# Editing a nanobody against a flavin reductase like domain-containing protein

Target, a flavin reductase like domain-containing protein: MKEISWDEALEWGSPYPYVLAVTVDKDGRPNAIGLAWWTFCSWEPKMLAISVGRERYSHECLEACGEFVLCFPSEEQKEGAWLCGTKSGRKIDKFKEGGFKAVPSKKVTPPIIEGSTVAFECKVVNKVETGDHTLFIGEIVAIHGTPERLKHLYSIHYRKLVSIDCRGNYKYNL

Starting nanobody, numbered sequentially along the chain: DVQLVESGGGLVQPGGSLRLSCAASESTFSKYIMAWYRQGPGEQRELVAVIYNGGITAYADSVKGRFTISRDNAKNMVYLLMSNLRPEDTAVYYCNRVHGEPWGQGTQVTVSS

Structure prediction before any mutation:
């Protein structure tokens, strides 16, 4: 074992499931942020958490809206998904520029991105400040999937996106 | 109280078109994300179309490609252009804020061969 940098650890510990958190801003416009810093955090009730930098436009949207849709982008969506992680929604309409089509949500206001492998509709139930981020804890109130699009995108330390097919054959099928 | 008045329903033949209108009384209408819902006989009310600010629209799969939602914020109006109508589109149509209350009386659309 040897001492390594923060960046090396995040790269060597990859891949991370890449997701798009879809919100609406204060003017009622859809917005999306690409991130890899999220986790499931409760089985009953079903909850997950997303970590969002306090400077990001989506942070303001989450504070105001209190709802989001966590979308798992399929490989066909790689260009738009990448744009959502690298551009600010203050300067561009990331939903439009990402080429996304909207599907109506069942229980929350923000839309679902059509063609996501999985989508979770979430209501924010708690938040915790974590250094320069806020951890938004959302209760999952509806669950969607796209059975014909199971090649989900994963992040290598925000430098690349790779796709993994959950029904693919891999060397270690334990 | 927000008053929602739906109009433009009627009897049409399959393949026909109708344009529904929704008038809202509230002066802050332009801040709302607006939707059309429908309720068929013996069915639950279902979301049909949503219009967000900035022009993003979303449609239920059953109407995608046939229905178009639009709005005129200056007139506090929301519209639903329905084309290529089918008998299964027969329902009372309601407009509302997304997941909002209360409901208007709706407007009946009947598609009959």
């Amino acid at each position: 074992m040897k001492e390594i940098s923060w960046d090396e650890a995040l790269e060597w510990g990859s891949p991370y499931p890449y997701v798009l958190a879809v919100t609406v801003d204060k003017d009622g416009r859809p917005n999306a942020i690409g991130l890899a810093w999220w986790t499931f955090c409760s089985w009953e009730p079903k909850m997950l958490a997303i970590s969002v930098g306090r400077e990001r436009y989506s942070h303001e949207c989450l504070e105001a809206c209190g709802e989001f849709v966590l979308c798992f982008p399929s490989e066909e969506q790689k260009e738009g998904a990448w744009l959502c992680g690298t551009k600010s929604g203050r300067k561009i309409d990331k939903f439009k520029e990402g080429g996304f089509k909207a599907v109506p949500s069942k229980k929350v206001t923000p839309p679902i991105i059509e063609g996501s492998t999985v989508a979770f509709e979430c209501k924010v139930v708690n938040k915790v400040e974590t250094g320069d981020h806020t951890l938004f804890i959302g209760e999952i109130v509806a669950i969607h999937g796209t059975p014909e699009r199971l090649k989900h995108l994963y992040s290598i330390h925000y430098r690349k996106l790779v796709s993994i097919d959950c029904r693919g054959n891999y060397k270690y099928n334990l | 109280d927000v008053q929602l008045v739906e109009s433009g329903g009627g009897l049409v033949q399959p393949g026909g078109s109708l344009r529904l209108s929704c008038a809202a009384s509230e002066s802050t209408f332009s801040k709302y994300i607006m939707a059309w819902y429908r309720q068929g006989p013996g069915e639950q009310r279902e979301l049909v179309a949503v219009i967000y600010n900035g022009g993003i629209t979303a449609y239920a799969d059953s109407v995608k490609g046939r229905f178009t939602i639009s709005r005129d914020n200056a007139k506090n109006m929301v519209y639903l252009l329905m084309s290529n109508l089918r008998p299964e589109d027969t329902a009372v149509y309601y407009c509302n804020r997304v997941h909002g209350e209360p409901w208007g009386q709706g407007t009946q659309v009947t598609v009959s061969s």

Every structure and every effect on binding here comes from a computational prediction, and none has been measured.

## Round 1: Y59V and H99W

Together, Y59V and H99W are predicted to destabilize the complex, so the starting nanobody remains the parent sequence. The binder's His99, in CDR3, rests against target Lys107 and Val108 and hydrogen-bonds to the Val108 backbone. Tryptophan keeps the packing but loses the bond. In CDR2, position 59 only grazes target Ala102 and Pro104 with either side chain. The missing bond is a plausible cause, though neither edit is tested alone.

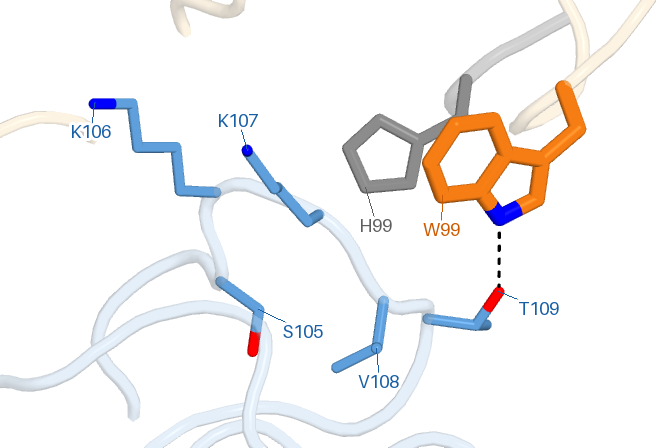
H99W beside target residues Ser105 to Thr109, with the old side chain in gray, the new one in orange and the target in blue. The close-ups each come from a single predicted structure, whose polar contacts are dashed; some don't hold up in repeat predictions, and the text doesn't count them.

## Round 2: G54K and Y59K

The CDR2 edits G54K and Y59K are predicted to destabilize the complex greatly and are discarded. In the parent sequence, Gly54 lies at the edge of target Arg29, and Tyr59 brushes target Ala102 and Pro104. The variant cannot be placed reliably on the target, so its contacts are unknown. Lysine near Arg29 may cause charge repulsion, but either edit could be responsible.

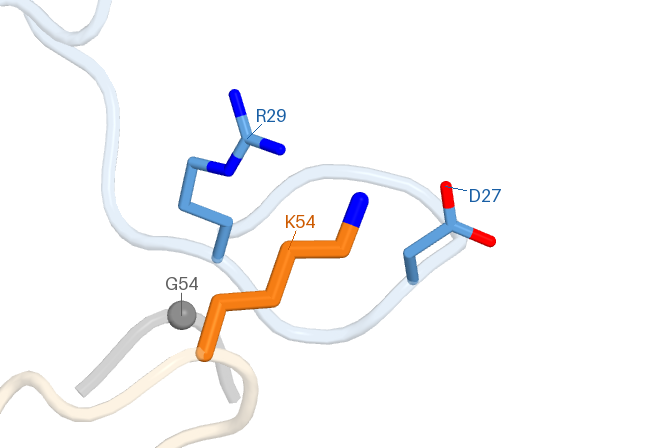
G54K with target Asp27 and Arg29.

## Round 3: A58I

A58I brings a large predicted destabilization, and alanine stays. The binder's Ala58, in CDR2, sits against target Ala102, Val103 and Pro104, whereas the isoleucine variant has no dependable binding mode. Both side chains are nonpolar, which points to size: a branched group probably cannot fit where a methyl does.

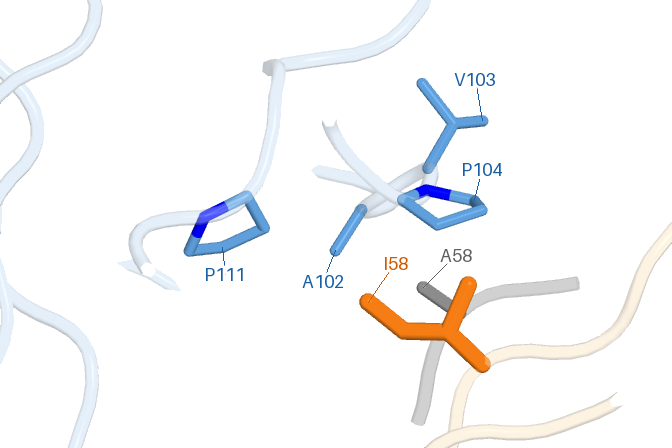
A58I with target Ala102, Val103, Pro104 and Pro111.

## Round 4: I56F and H99T

Combining I56F with H99T is predicted to destabilize the complex severely, and neither is kept. Ile56 of CDR2 normally makes hydrophobic contact with target Pro30 and Phe95, while the binder's His99 holds the target loop at Lys107 and Val108. The variant's position is uncertain. A rigid ring may crowd the first site, and threonine may be too short to hydrogen-bond at the second.

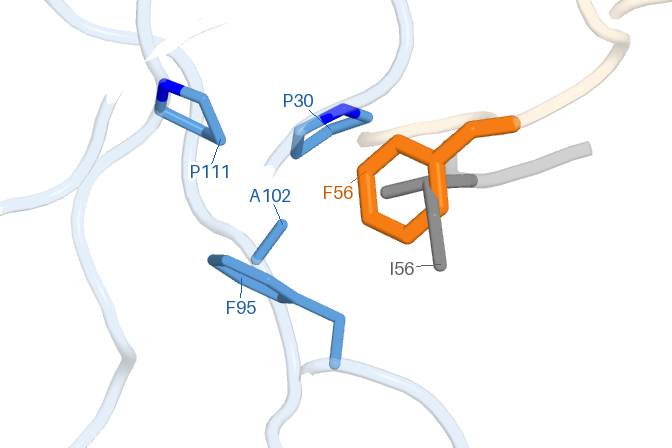
I56F with target Pro30, Phe95, Ala102 and Pro111.

## Round 5: N53F and A58S

With N53F and A58S, the predicted complex is far less stable, so the parent sequence stands. Asn53, in CDR2, lies against target Asp27 and Gly28. Its side chain hydrogen-bonds to the Asp27 backbone, and its main chain to that of Gly28. Phenylalanine cannot supply the side-chain bond, and serine adds a hydroxyl to the apparently snug site at binder position 58. Either could explain why no convincing arrangement emerges.

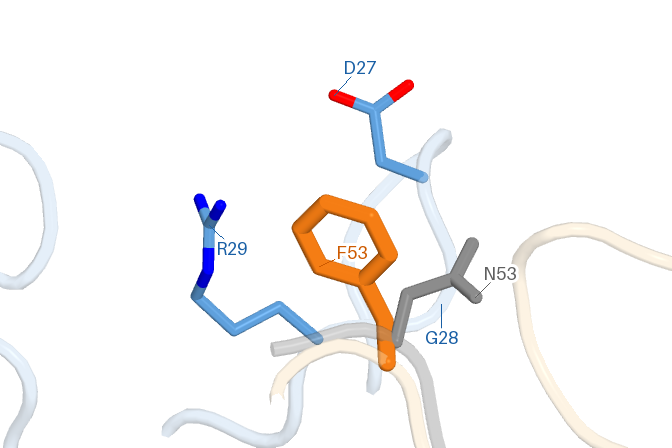
N53F with target Asp27, Gly28 and Arg29.

## Round 6: A58W

A58W is predicted to destabilize the complex sharply and is dropped. A bulky indole replaces the methyl that meets target Ala102, Val103 and Pro104, and the binder no longer docks with any certainty. As with isoleucine, the likely problem is that this part of CDR2 lies too close to the target to accept more volume.

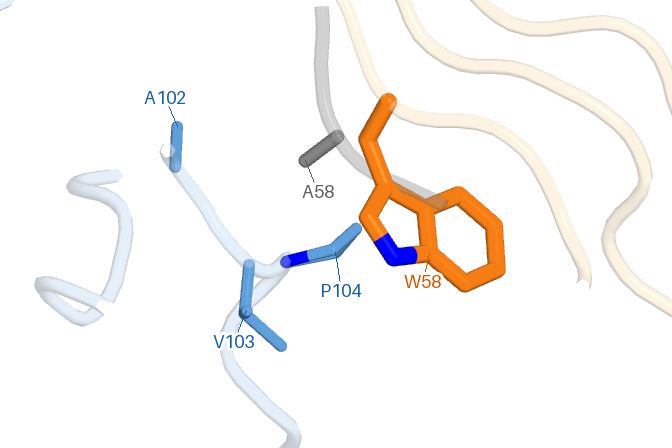
A58W with target Ala102, Val103 and Pro104.

## Round 7: H99D

H99D destabilizes the predicted complex, so histidine is retained. Aspartate gives up the packing on target Lys107 and Val108 and the backbone hydrogen bond, leaving a glancing contact with target Thr109. The binder's Ile33 also loses target Val24. A negative charge near a lysine might look attractive, but it appears not to make up for histidine's reach and hydrogen bonding.

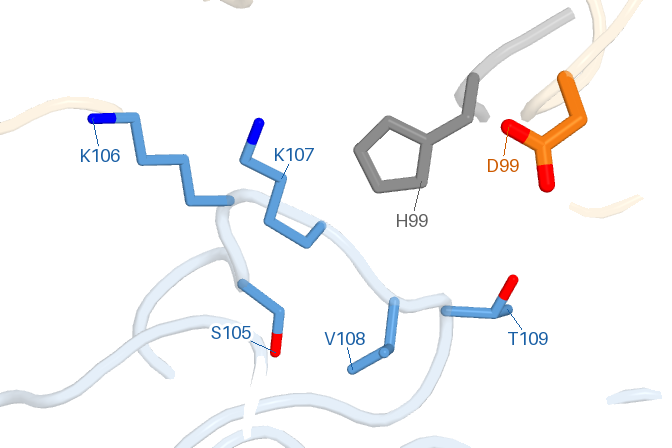
H99D with target residues Ser105 to Thr109.

## Round 8: I56F and A58Y

The pair I56F and A58Y is predicted to destabilize the complex heavily and is set aside. Aromatic rings replace the aliphatic CDR2 side chains that meet target Pro30 and Phe95 and the Ala102 to Pro104 stretch. No trustworthy contacts can be assigned afterward. Crowding at position 58 would agree with rounds 3 and 6, while the share due to I56F remains unknown.

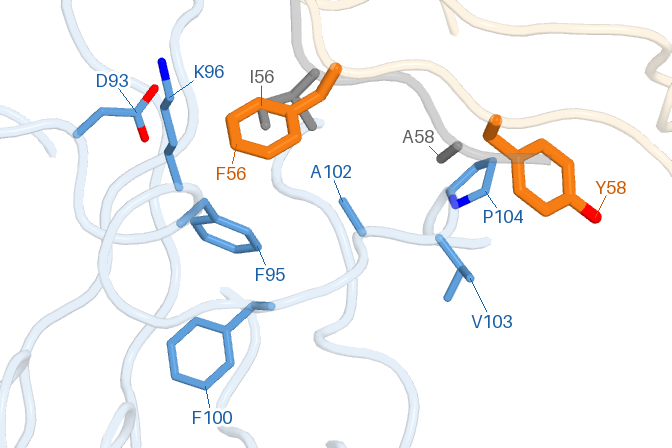
I56F and A58Y with target residues including Phe95, Lys96, Ala102 and Pro104.

## Round 9: H99F

For H99F, the prediction is a large destabilization, and the parent sequence is unchanged. Phenylalanine offers a flat ring, as histidine does, but lacks the nitrogens needed to hydrogen-bond to the backbone of target Val108. The variant finds no well-defined position, suggesting that a ring alone is insufficient. The contacts do not explain why it fares worse than aspartate.

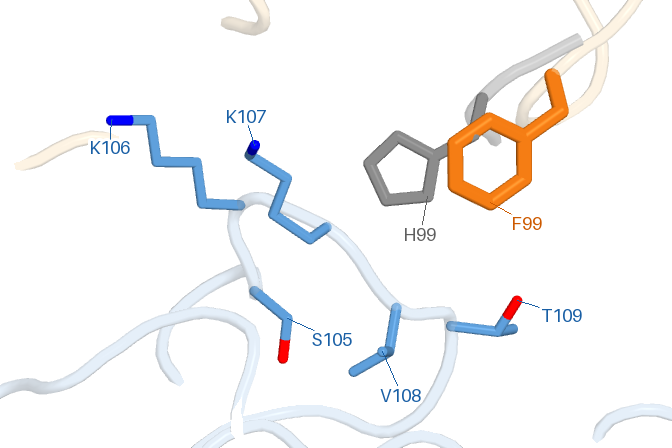
H99F with target residues Ser105 to Thr109.

## Round 10: M34A

M34A leaves the predicted stability essentially unchanged and is not carried forward. Neither methionine nor alanine at this CDR1 position makes lasting contact with the target, which probably accounts for the tolerance.

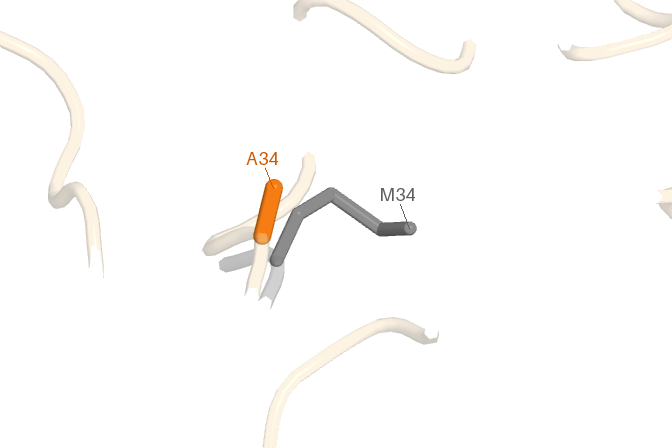
M34A, with no target residue near enough to be drawn.

## Round 11: V50W and T57V

V50W with T57V is predicted to destabilize the complex greatly, and both are rejected. In the parent sequence these CDR2 residues only skim the target, Val50 at Pro104 and Thr57 at Ala102. The variant's placement is unresolved. Light contact need not mean spare room, so tryptophan may be too large, although losing the threonine hydroxyl could also matter.

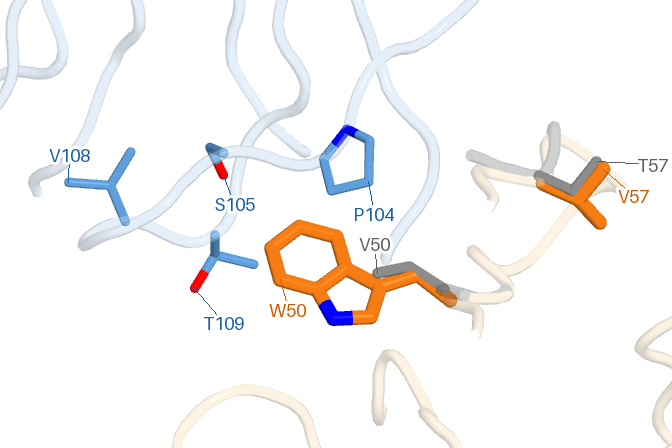
V50W and T57V with target Pro104, Ser105, Val108 and Thr109.

## Round 12: Y52E and G54L

Y52E and G54L strongly destabilize the modelled complex and are not adopted. The binder's Tyr52, in CDR2, lies against target Val24, Pro30 and Pro111 and hydrogen-bonds to the Thr109 backbone. The edited binder has no credible docking geometry. Glutamate probably suits this nonpolar patch poorly, and leucine in place of glycine may restrict the CDR2 loop, but the effects cannot be separated.

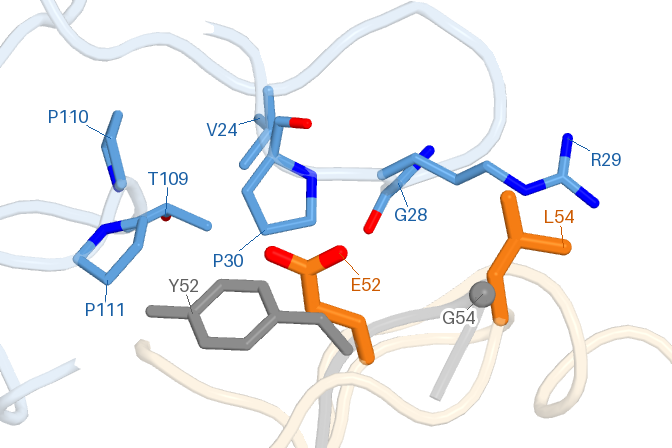
Y52E and G54L laid onto the parent sequence's pose, with target residues including Val24, Arg29, Pro30, Thr109 and Pro111.

## Round 13: I33V

I33V is predicted to stabilize the complex, and the variant becomes the parent sequence. In CDR1, Ile33 contacts target Val24 and Gly28, whereas valine contacts target Thr109. The side chain stays branched and hydrophobic but is one carbon smaller, which may let the surfaces settle together more comfortably.

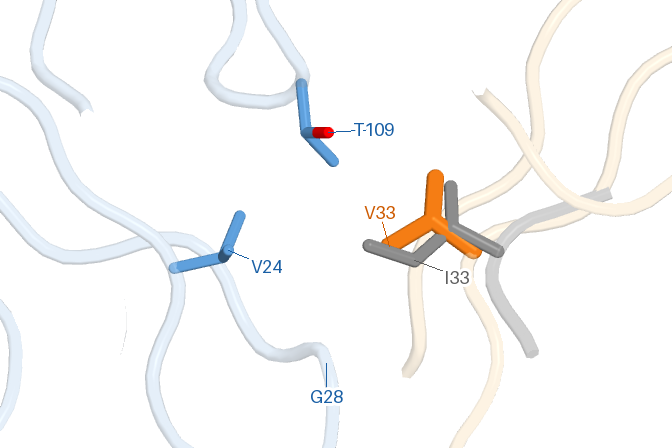
I33V with target Val24, Gly28 and Thr109.

## Round 14: I56L and G100K

Adding I56L and G100K stabilizes the predicted complex, and both join the parent sequence. The binder's Leu56 keeps isoleucine's contacts with target Pro30 and Phe95 and also reaches Ala102, perhaps because it branches farther from the backbone. In CDR3, neither Gly100 nor Lys100 engages the target consistently. Elsewhere, binder Lys31 gains a salt bridge to target Asp27. The wider packing is a reasonable explanation, but an indirect contribution from G100K cannot be excluded.

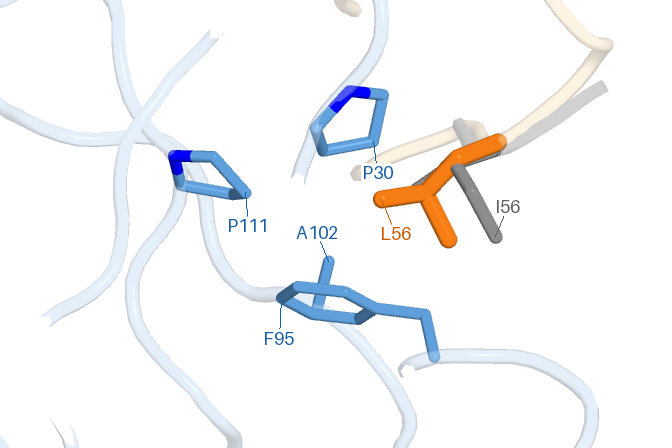
I56L with target Pro30, Phe95, Ala102 and Pro111.

## Round 15: S30T and Y52W

S30T and Y52W together are predicted to stabilize the complex, and both are kept. Like tyrosine, the binder's Trp52 contacts target Pro30 and Pro111 and hydrogen-bonds to the Thr109 backbone. It trades packing on target Val24 and Thr109 for Ala102 and Pro110.

In CDR1, Thr30 loses serine's faint contact with target Asp27, and the Lys31 salt bridge disappears. Meanwhile, binder Tyr32 meets target Asp27 and Gly28, and binder Leu56 reaches target Pro111. A broad indole that can still donate a hydrogen bond plausibly suits this proline-rich surface, though the gain belongs to the pair.

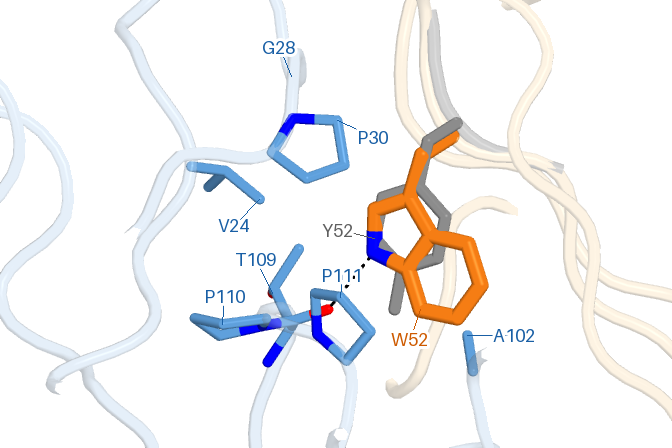
Y52W with target residues including Pro30, Ala102, Thr109, Pro110 and Pro111.

## What this target wants from a binder

The best design carries S30T, I33V, Y52W, I56L and G100K. Its interface is modelled with confidence, and its complex is predicted to be far more stable than the starting one.

Final sequence: DVQLVESGGGLVQPGGSLRLSCAASESTFTKYVMAWYRQGPGEQRELVAVIWNGGLTAYADSVKGRFTISRDNAKNMVYLLMSNLRPEDTAVYYCNRVHKEPWGQGTQVTVSS

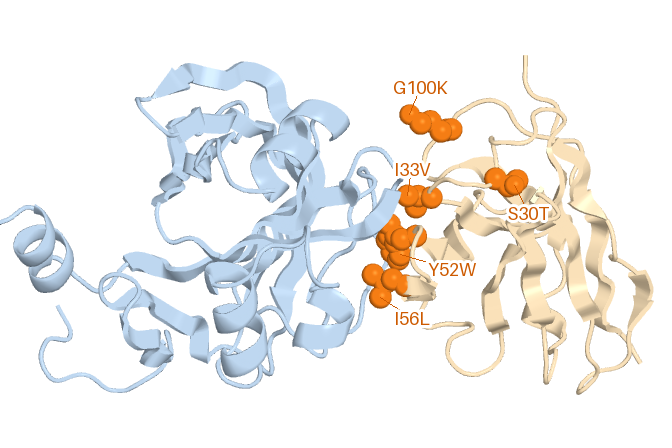
The whole final complex, with the target in pale blue, the binder in pale orange and the side chains that differ from the start as orange spheres.

The predictions favor an interface centered on CDR2. At binder position 52, they favor an aromatic hydrogen-bond donor facing the target's prolines and Thr109 backbone. Position 56 suits an aliphatic residue such as leucine against target Pro30 and Phe95, and position 58 suits alanine against target Ala102 to Pro104. The binder's Asn53 supplies hydrogen bonds to the backbone of target Asp27 and Gly28.

In the other loops, the predictions favor valine at 33 and histidine at 99, which in the final model bonds to the backbone of target Ser105, Lys106 and Val108. The framework adds Leu47 against target Pro104 and a salt bridge from Lys64 to target Glu114, though no edit tests either.

The clearest things to avoid are bulk at 58 and replacement of His99. Glutamate at 52, phenylalanine at 53 or 56, tryptophan at 50 and substitutions at 54 or 59 are also suspect, but that evidence comes only from paired edits. Overall, the predictions favor modest changes of shape that preserve each contact's chemistry and its hydrogen bonds to the target backbone.